# Antibody mutations against an Xre family transcriptional regulator

The target is a DNA-binding Xre family transcriptional regulator from Weeksellaceae.

Target sequence: MEILRIKEVAKLKGYSLEDISSKLGISYVALYKKLKTAKLDTLKEIAEILQCDIHELLEPGSQYAHFYDPKTEEWLGIRKR

Starting antibody Fv, numbered sequentially along each chain: VH: QVQLQESGPGLVKPSETLSLTCTVSGFSISRNFWHWVRQAPGKGLEWLGVIYGKGKKNYNTPFTSRLTISVDTSKNQFSLKLSSVTAADTAVYYCARGGFDRLRHWGQGTLVTVSS VL: EIVLTQSPDFQSVTPKEKVTITCRASQSVSDNLHWYQQKPDQSPKLLIKHVSELMSGIPSRFSGSGSGTDFTLTINSLEAEDAATYYCQQGKNMQLTFGQGTKLEIK

A model of the two together, with the target as the first chain:
């Protein structure tokens, strides 16, 4: 089970992992390695780059889902299915 | 239920500053990407710039010397100032909410005429 | 600056016919290409994001395709309400540009 959905959230916002690595001042390969065991400080930086809540970057598991307002497209949180 | 509404003077004299405000309702201004776009009469759409995050900005290059975009979080508003206007700045001005690369929600637009 | 060139500038179309509008970018925009509809005296409306993803509430007669520099908006059975100006738009490096627009009229 993946813990992070950074690529998915970036795509929703029109950004790539390469764009994120550029903003962090590191290579794409270095970012990929960081995401395998990402520290909370790294996730905080990525959330700022993507202009999202850090919780939006988490995979919720099969019992939960991310909830988006269909009118505003605003992220509303993680809720049980 | 997301609403963006432009407001400001419809007539501006040449060489003066065009100033518009966008009032946002239905959600907080604090985490989104807030854009300005304009459309001269009978012409296409022209992106002006965006403000996001803690005051980060990106302006369309030809406007960098004349354009200021700002946010007032206490009023849930963002603003446009375009200095030294000429007749070429006559257009319908739209505020919009989007992300990095596209514009999801648009205001109704307001015509600003630059004339003596 | 990434220039988007649409074709045609104008098209008069019979209802129920298929309409194709093209957009060519001066350099690759990957899949960050979006389509808007603007009816007379109205604000633009986002129809399609990321080349081919229809926005909620947009009729299935609209579709998009392409990649890189060449993109197409298709209306498979034109309705009278589809008379509008259509714009492609890209946002690479957060520098948004629009195509010049394609005006569709109903015969």
């Amino acid at each position: 089970m993946e813990i992070l959905r950074i690529k998915e959230v970036a795509k929703l916002k029109g950004y790539s992992l390469e764009d994120i690595s550029s903003k962090l001042g590191i290579s794409y390969v270095a970012l990929y390695k960081k995401l395998k065991t990402a520290k909370l400080d790294t996730l905080k930086e990525i959330a700022e780059i993507l202009q999202c809540d850090i919780h939006e970057l988490l995979e919720p598991g099969s019992q939960y889902a991310h909830f988006y307002d269909p009118k505003t497209e605003e992220w509303l949180g993680i809720r049980k299915r | 239920q997301v609403q963006l509404q432009e407001s400001g003077p419809g007539l501006v004299k040449p060489s003066e500053t065009l100033s518009l405000t966008c009032t946002v309702s239905g959600f907080s201004i604090s985490r989104n990407f807030w854009h300005w776009v304009r459309q001269a009469p009978g012409k296409g759409l022209e992106w002006l710039g965006v403000i996001y995050g803690k005051g980060k900005k990106n302006y369309n290059t030809p406007f960098t010397s004349r354009l200021t975009i700002s946010v007032d979080t206490s009023k849930n508003q963002f603003s446009l100032k375009l200095s030294s206007v000429t007749a070429a700045d006559t257009a319908v001005y739209y505020c919009a909410r989007g992300g990095f690369d596209r514009l999801r929600h648009w205001g109704q637009g307001t015509l600003v005429t630059v004339s003596s | 600056e990434i220039v988007l060139t649409q074709s045609p500038d104008f098209q008069s179309v019979t209802p129920k016919e298929k309409v194709t509008i093209t957009c060519r970018a001066s350099q690759s925009v990957s899949d960050n290409l979006h389509w808007y509809q603007q009816k007379p005296d109205q604000s633009p409306k986002l129809l399609i994001k990321h080349v081919s993803e229809l926005m909620s509430g947009i009729p299935s007669r609209f579709s998009g395709s392409g990649s890189g520099t060449d993109f197409t908006l298709t209306i498979n059975s034109l309705e009278a309400e589809d008379a509008a100006t259509y714009y492609c738009q890209q946002g690479k490096n957060m520098q948004l540009t629009f195509g010049q627009g394609t005006k569709l009229e109903i015969k």

All structures and effects on binding here are computed rather than measured, so they may be mistaken.

## The heavy-chain loops

Problem: What does mutating heavy-chain arginine 104 to leucine, in CDR-H3, do to the starting design?

Solution: Predicted affinity increases, and this variant becomes the reference, the design on which further mutations are made. Leucine gives up arginine's salt bridge to target Glu73 but still rests against that residue, and heavy-chain Arg102 takes over the bridge. Relieving competition between the arginines may outweigh the loss of heavy-chain Val2's contact with target Thr72 and heavy-chain His105's hydrogen bond to the target Lys71 backbone.

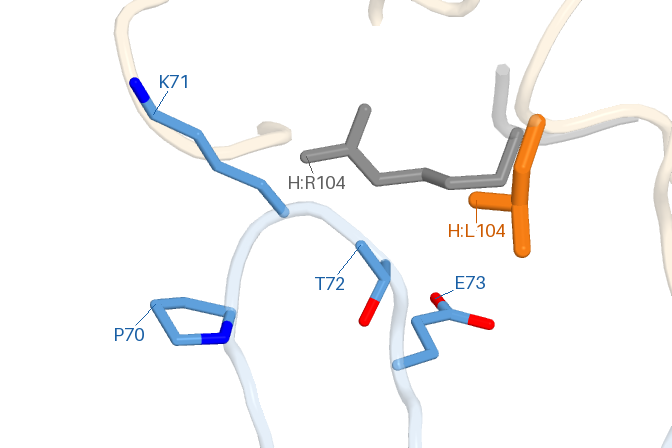
Heavy-chain arginine 104 to leucine, with the old side chain gray, the new one orange, and target Pro70 through Glu73 blue. Dashes in these pictures mark polar contacts in a single prediction; some don't hold up in repeat predictions, and the text doesn't count them.

Problem: How does heavy-chain arginine 31 to tyrosine, in CDR-H1, fare?

Solution: Predicted affinity decreases, so the reference keeps arginine. Arg31 forms a salt bridge with target Asp53, whereas tyrosine only grazes target Gln51. A neutral ring apparently cannot replace the charge pairing.

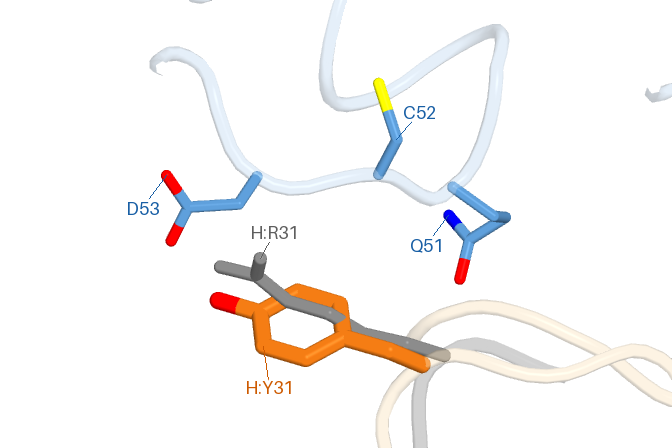
Heavy-chain arginine 31 to tyrosine, beside target Gln51, Cys52 and Asp53.

Problem: What follows from heavy-chain glycine 53 to glutamate, in CDR-H2?

Solution: There is a large decrease in predicted affinity, and glycine stays. Its backbone hydrogen-bonds to target Gln51, while the variant cannot be placed reliably on the target. An acidic side chain might crowd this close approach or be repelled by nearby target Glu48.

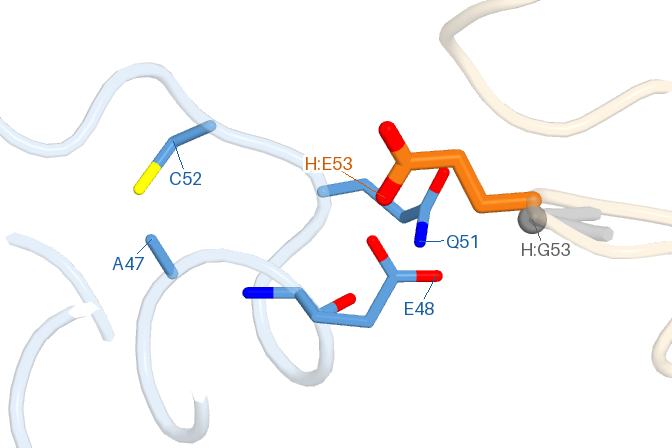
Heavy-chain glycine 53 to glutamate, laid onto the reference pose near target Glu48, Gln51 and Cys52.

Problem: What is the effect of heavy-chain arginine 97 to histidine, in CDR-H3?

Solution: Predicted affinity decreases sharply, and the mutation is dropped. Arg97 hydrogen-bonds to the backbone of target Thr72. Histidine may be too short to do so, though the variant's binding geometry is too uncertain to confirm this.

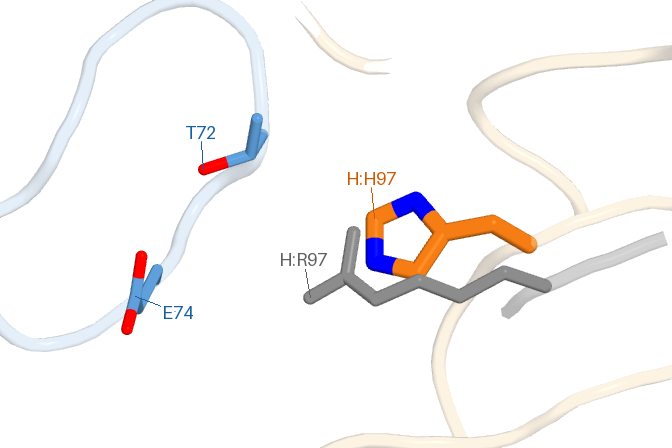
Heavy-chain arginine 97 to histidine, with target Thr72 and Glu74.

Problem: And heavy-chain arginine 102 to tyrosine, in the same loop?

Solution: The variant shows a steep decrease in predicted affinity and is set aside. Arg102 donates a hydrogen bond to the target Leu12 backbone and pairs with target Glu73. No dependable arrangement emerges with tyrosine, which lacks the positive charge that pairing needs.

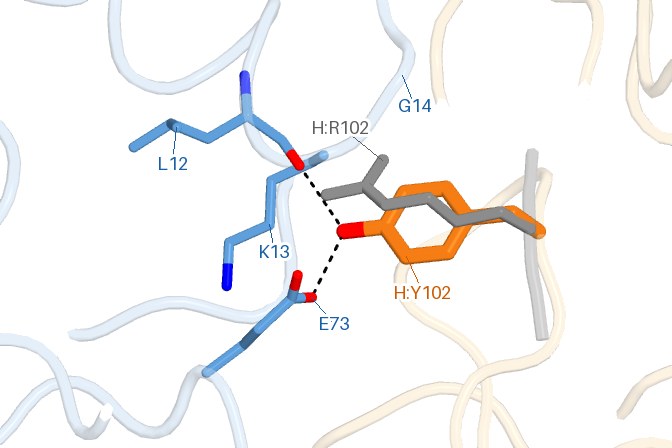
Heavy-chain arginine 102 to tyrosine, among target Leu12, Lys13, Gly14 and Glu73.

## CDR-H1 and its partner loops

Problem: What happens when heavy-chain phenylalanine 33 to tyrosine (CDR-H1), heavy-chain leucine 104 to threonine (CDR-H3) and light-chain asparagine 93 to histidine (CDR-L3) come together?

Solution: Predicted affinity decreases greatly, and none is kept. In the reference, heavy-chain Phe33 lies against target Gln51, heavy-chain Leu104 meets target Glu73, and light-chain Asn93 brushes target Asp19. The variant's contacts are unresolved, and no single mutation can be blamed.

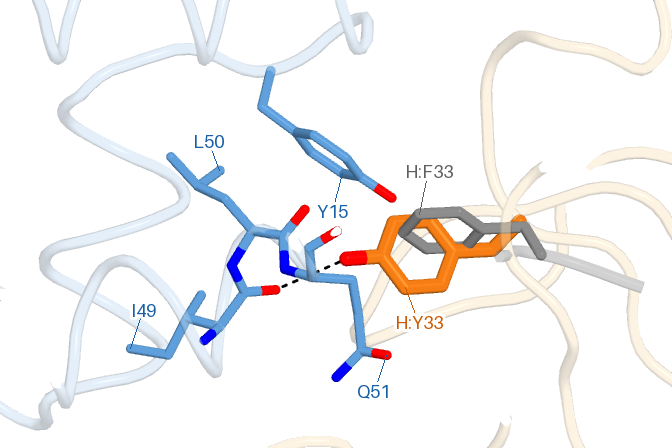
Heavy-chain phenylalanine 33 to tyrosine, near target Tyr15, Ile49, Leu50 and Gln51.

Problem: What about combining heavy-chain asparagine 32 to aspartate (CDR-H1), heavy-chain arginine 97 to asparagine (CDR-H3) and light-chain serine 56 to methionine (CDR-L2)?

Solution: The combination strongly decreases predicted affinity, so the reference stands. There, heavy-chain Asn32 skims target Gln51, heavy-chain Arg97 bonds to the target Thr72 backbone, and light-chain Ser56 sits against target Pro70. The variant has no trustworthy placement. Losing Arg97 is a plausible cause, given the histidine result, but the other mutations may contribute.

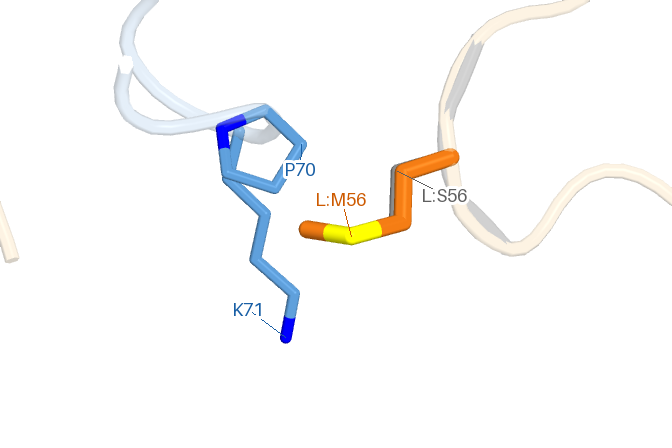
Light-chain serine 56 to methionine, laid onto the reference pose beside target Pro70 and Lys71.

Problem: How does the design respond to heavy-chain arginine 31 to methionine, in CDR-H1?

Solution: Its predicted affinity decreases, and arginine remains. Methionine is long and flexible but cannot form the salt bridge with target Asp53, and the modelled complex becomes uncertain. Together with the tyrosine variant, this suggests that charge matters here.

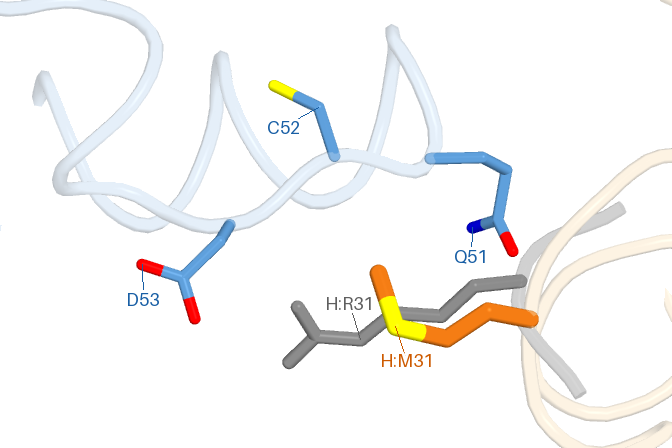
Heavy-chain arginine 31 to methionine, with target Gln51, Cys52 and Asp53.

Problem: What does heavy-chain phenylalanine 33 to histidine do in that loop?

Solution: It decreases predicted affinity and is not carried forward. Either ring leans on target Gln51, so the contacts alone do not explain the difference. The larger, less polar phenyl ring may cover this surface better.

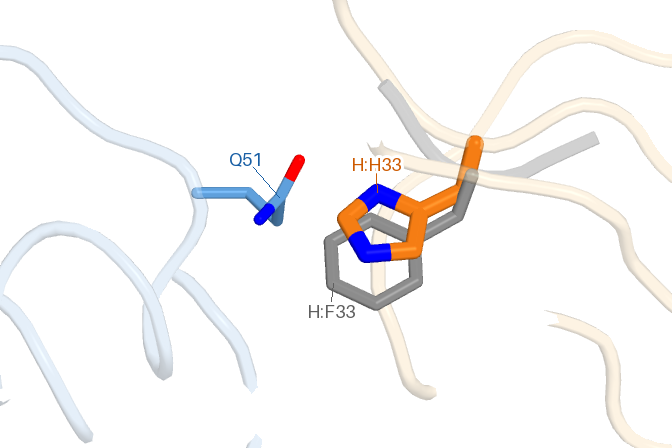
Heavy-chain phenylalanine 33 to histidine, next to target Gln51.

## CDR-H3 and the heavy-chain rim

Problem: What comes of heavy-chain phenylalanine 100 to alanine, in CDR-H3?

Solution: Predicted affinity increases greatly, making this the new reference. Phe100 lies against target Lys13 and Tyr15, whereas Ala100 nestles against Gly14 and Tyr15 and forms a backbone-to-backbone hydrogen bond with Lys13. Heavy-chain Phe33 gains contact with target Tyr15, and light-chain His50 with target Lys11, while heavy-chain Tyr52 eases off target Gln51. The small side chain probably lets the loop settle closer to the target's main chain.

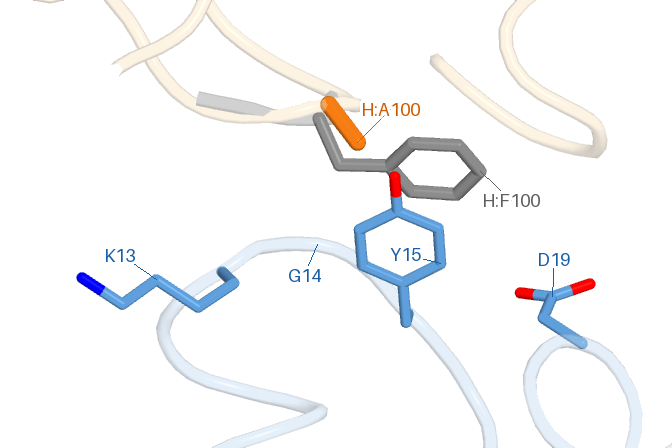
Heavy-chain phenylalanine 100 to alanine, with target Lys13, Gly14, Tyr15 and Asp19.

Problem: How does heavy-chain lysine 56 to asparagine, in CDR-H2, compare?

Solution: Predicted affinity is about the same, and the reference is retained. Neither residue holds a lasting contact with the target. Heavy-chain Phe33, Tyr52 and Lys54 gain packing against target Leu50, Gln51 and Glu48, respectively, without evident benefit.

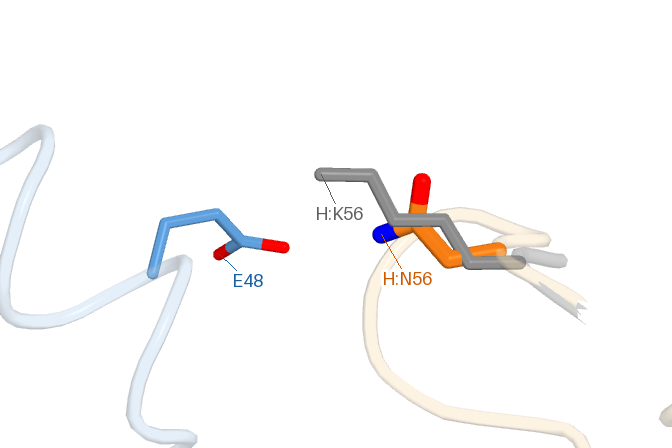
Heavy-chain lysine 56 to asparagine, near target Glu48.

Problem: What happens with heavy-chain arginine 102 to phenylalanine, in CDR-H3?

Solution: A decrease in predicted affinity leaves arginine in place. The ring rests on target Gly14 but supplies neither the hydrogen bond to Leu12 nor the salt bridge to Glu73. Target Gln51 gains a hydrogen bond with the heavy-chain Asn32 backbone and packing from heavy-chain Tyr52, which apparently do not compensate.

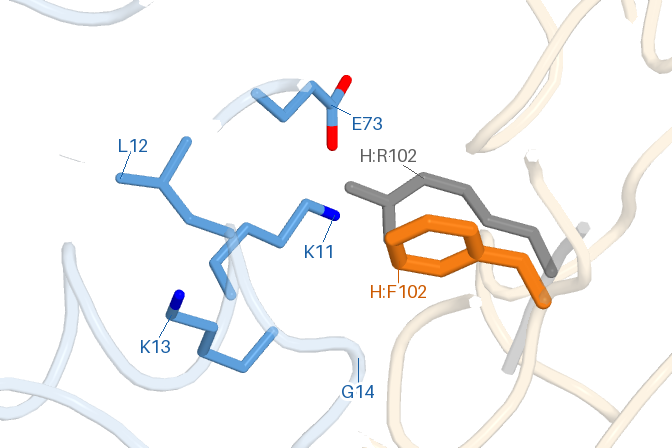
Heavy-chain arginine 102 to phenylalanine, beside target Lys11 through Gly14 and Glu73.

Problem: What is the result of heavy-chain serine 30 to isoleucine, in CDR-H1?

Solution: Predicted affinity hardly moves, and serine stays. Serine only brushes target Gln51 and isoleucine finds no consistent partner, as might be expected at the edge of an interface.

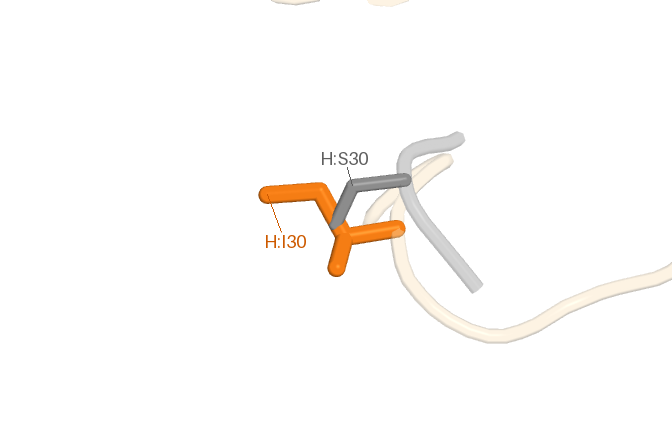
Heavy-chain serine 30 to isoleucine, with no target residue close enough to be drawn.

Problem: Where does heavy-chain arginine 102 to aspartate, in CDR-H3, lead?

Solution: Predicted affinity decreases steeply, and the reference holds. The variant has no well-defined position on the target. Aspartate cannot donate arginine's hydrogen bond to target Leu12 and would probably repel target Glu73. Every replacement tried here removes the positive charge and lowers predicted affinity.

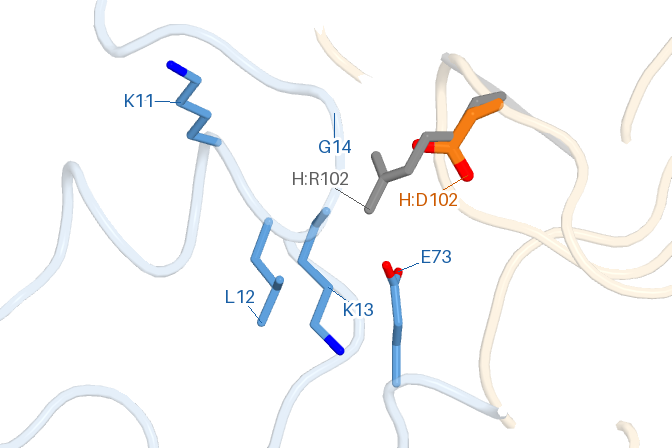
Heavy-chain arginine 102 to aspartate, laid onto the reference pose near target Leu12, Gly14 and Glu73.

## The light-chain loops and their heavy-chain neighbours

Problem: What is the joint effect of heavy-chain tyrosine 52 to glycine (CDR-H2), heavy-chain leucine 103 to phenylalanine (CDR-H3) and light-chain methionine 55 to glutamine (CDR-L2)?

Solution: Predicted affinity increases, and all three enter the reference. Heavy-chain Tyr52 grazes target Tyr15, Lys23 and Gln51, while glycine grazes only Gln51. Heavy-chain residue 103 has no persistent target contact in either form. Light-chain Gln55 keeps methionine's faint contact with target Glu73 and also brushes Pro70 and Lys71.

New packing appears elsewhere: heavy-chain Phe33 meets target Leu50, light-chain Ser56 meets target Lys71, and light-chain Met94 meets target Asp19. The antibody may seat itself a little differently, but no individual mutation can be credited.

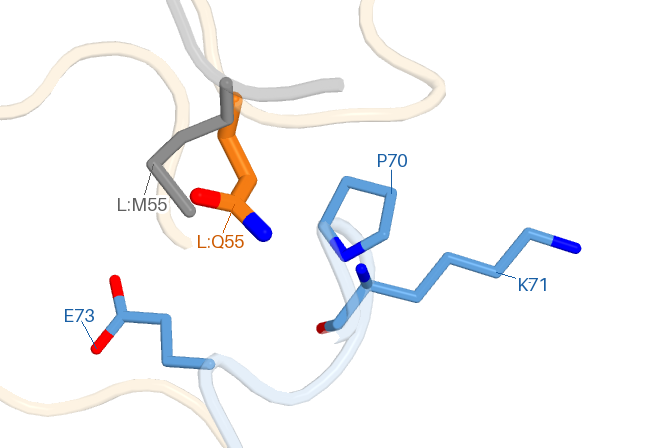
Light-chain methionine 55 to glutamine, with target Pro70, Lys71 and Glu73.

Problem: How does heavy-chain aspartate 101 to tryptophan, in CDR-H3, turn out?

Solution: It brings a large decrease in predicted affinity and is discarded. Asp101 sits against target Gly14, while the variant's fit cannot be modelled with confidence. A bulky indole may not be accommodated so near the target's backbone.

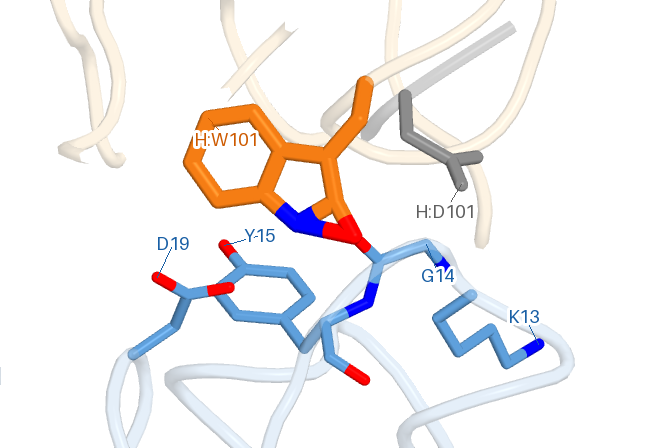
Heavy-chain aspartate 101 to tryptophan, near target Lys13, Gly14, Tyr15 and Asp19.

Problem: What does light-chain aspartate 31 to isoleucine do in CDR-L1?

Solution: Predicted affinity is essentially unchanged, so aspartate remains. Its salt bridge with target Lys11 gives way to packing against the same lysine, and heavy-chain Ala100 loses its packing against target Gly14. Nonpolar contact may roughly make up for these losses.

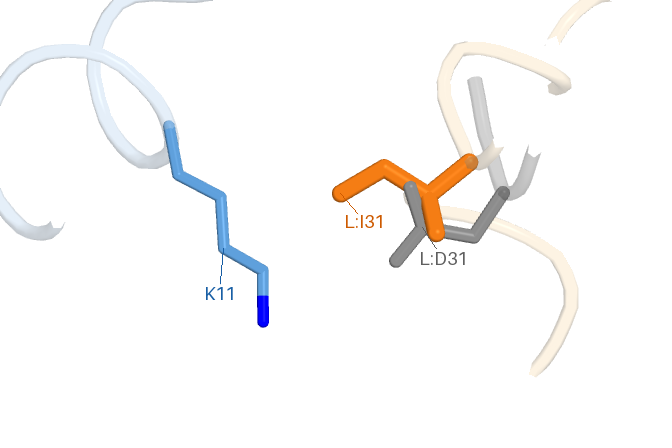
Light-chain aspartate 31 to isoleucine, beside target Lys11.

Problem: What follows from mutating heavy-chain glycine 99 to tyrosine, aspartate 101 to serine and histidine 105 to phenylalanine, all in CDR-H3?

Solution: Predicted affinity decreases sharply, and none is adopted. Where heavy-chain Gly99 merely skims target Lys13, tyrosine lies against Leu12, Lys13 and Glu73 and hydrogen-bonds to Glu73. Heavy-chain Ser101 keeps the contact with target Gly14 and adds a hydrogen bond to its backbone, while heavy-chain Phe105 rests on target Thr72 as histidine does. Heavy-chain Val2 also reaches Thr72, and light-chain Gln55 hydrogen-bonds to Glu73.

However, heavy-chain Arg102 loses its salt bridge to target Glu73, heavy-chain Leu104 its packing on target Thr72, and light-chain Ser56 its packing on target Pro70. The new contacts may displace more valuable ones, though the mutations' effects cannot be separated.

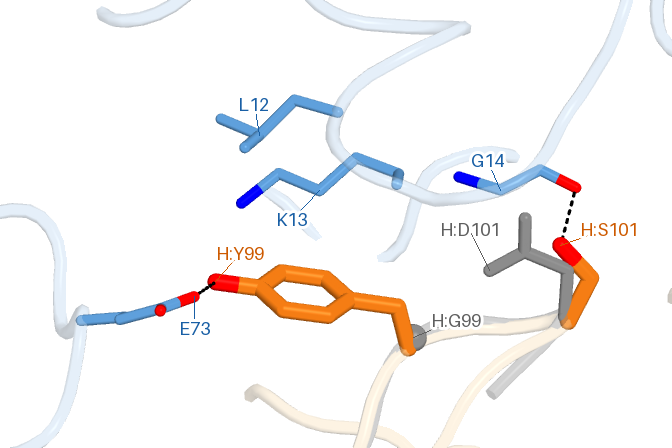
Heavy-chain glycine 99 to tyrosine and aspartate 101 to serine, with target Leu12, Lys13, Gly14 and Glu73.

## The whole interface

The best design overall carries heavy-chain Gly52, Ala100, Phe103 and Leu104 together with light-chain Gln55. Its predicted affinity is far higher than that of the starting design, and its interface is modelled with confidence.

Final design: VH: QVQLQESGPGLVKPSETLSLTCTVSGFSISRNFWHWVRQAPGKGLEWLGVIGGKGKKNYNTPFTSRLTISVDTSKNQFSLKLSSVTAADTAVYYCARGGADRFLHWGQGTLVTVSS VL: EIVLTQSPDFQSVTPKEKVTITCRASQSVSDNLHWYQQKPDQSPKLLIKHVSELQSGIPSRFSGSGSGTDFTLTINSLEAEDAATYYCQQGKNMQLTFGQGTKLEIK

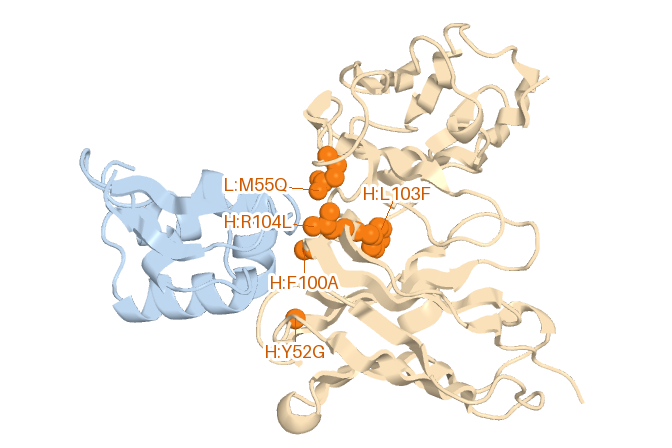
The final complex, with the target pale blue, the antibody pale orange, and side chains that differ from the start as orange spheres.

The predictions favor arginine at heavy-chain positions 31, 97 and 102. Arg31 pairs with target Asp53, Arg97 reaches the target Thr72 backbone, and Arg102 links the target Leu12 backbone with Glu73. At heavy-chain 104, leucine against target Thr72 and Glu73 is preferred to another arginine. At heavy-chain 33, phenylalanine suits the patch formed by target Tyr15, Leu50 and Gln51.

Where the loops approach the target closely, the predictions favor compact residues: heavy-chain Gly53 beside target Gln51, and heavy-chain Ala100 and Asp101 along target Lys13 to Tyr15. Heavy-chain positions 30 and 56 and light-chain position 31 tolerate the replacements tried. The changes to avoid, on these predictions, are adding bulk at the close approaches, making the Phe33 ring more polar, and removing or reversing the charge of the anchoring arginines, even when new contacts appear in exchange.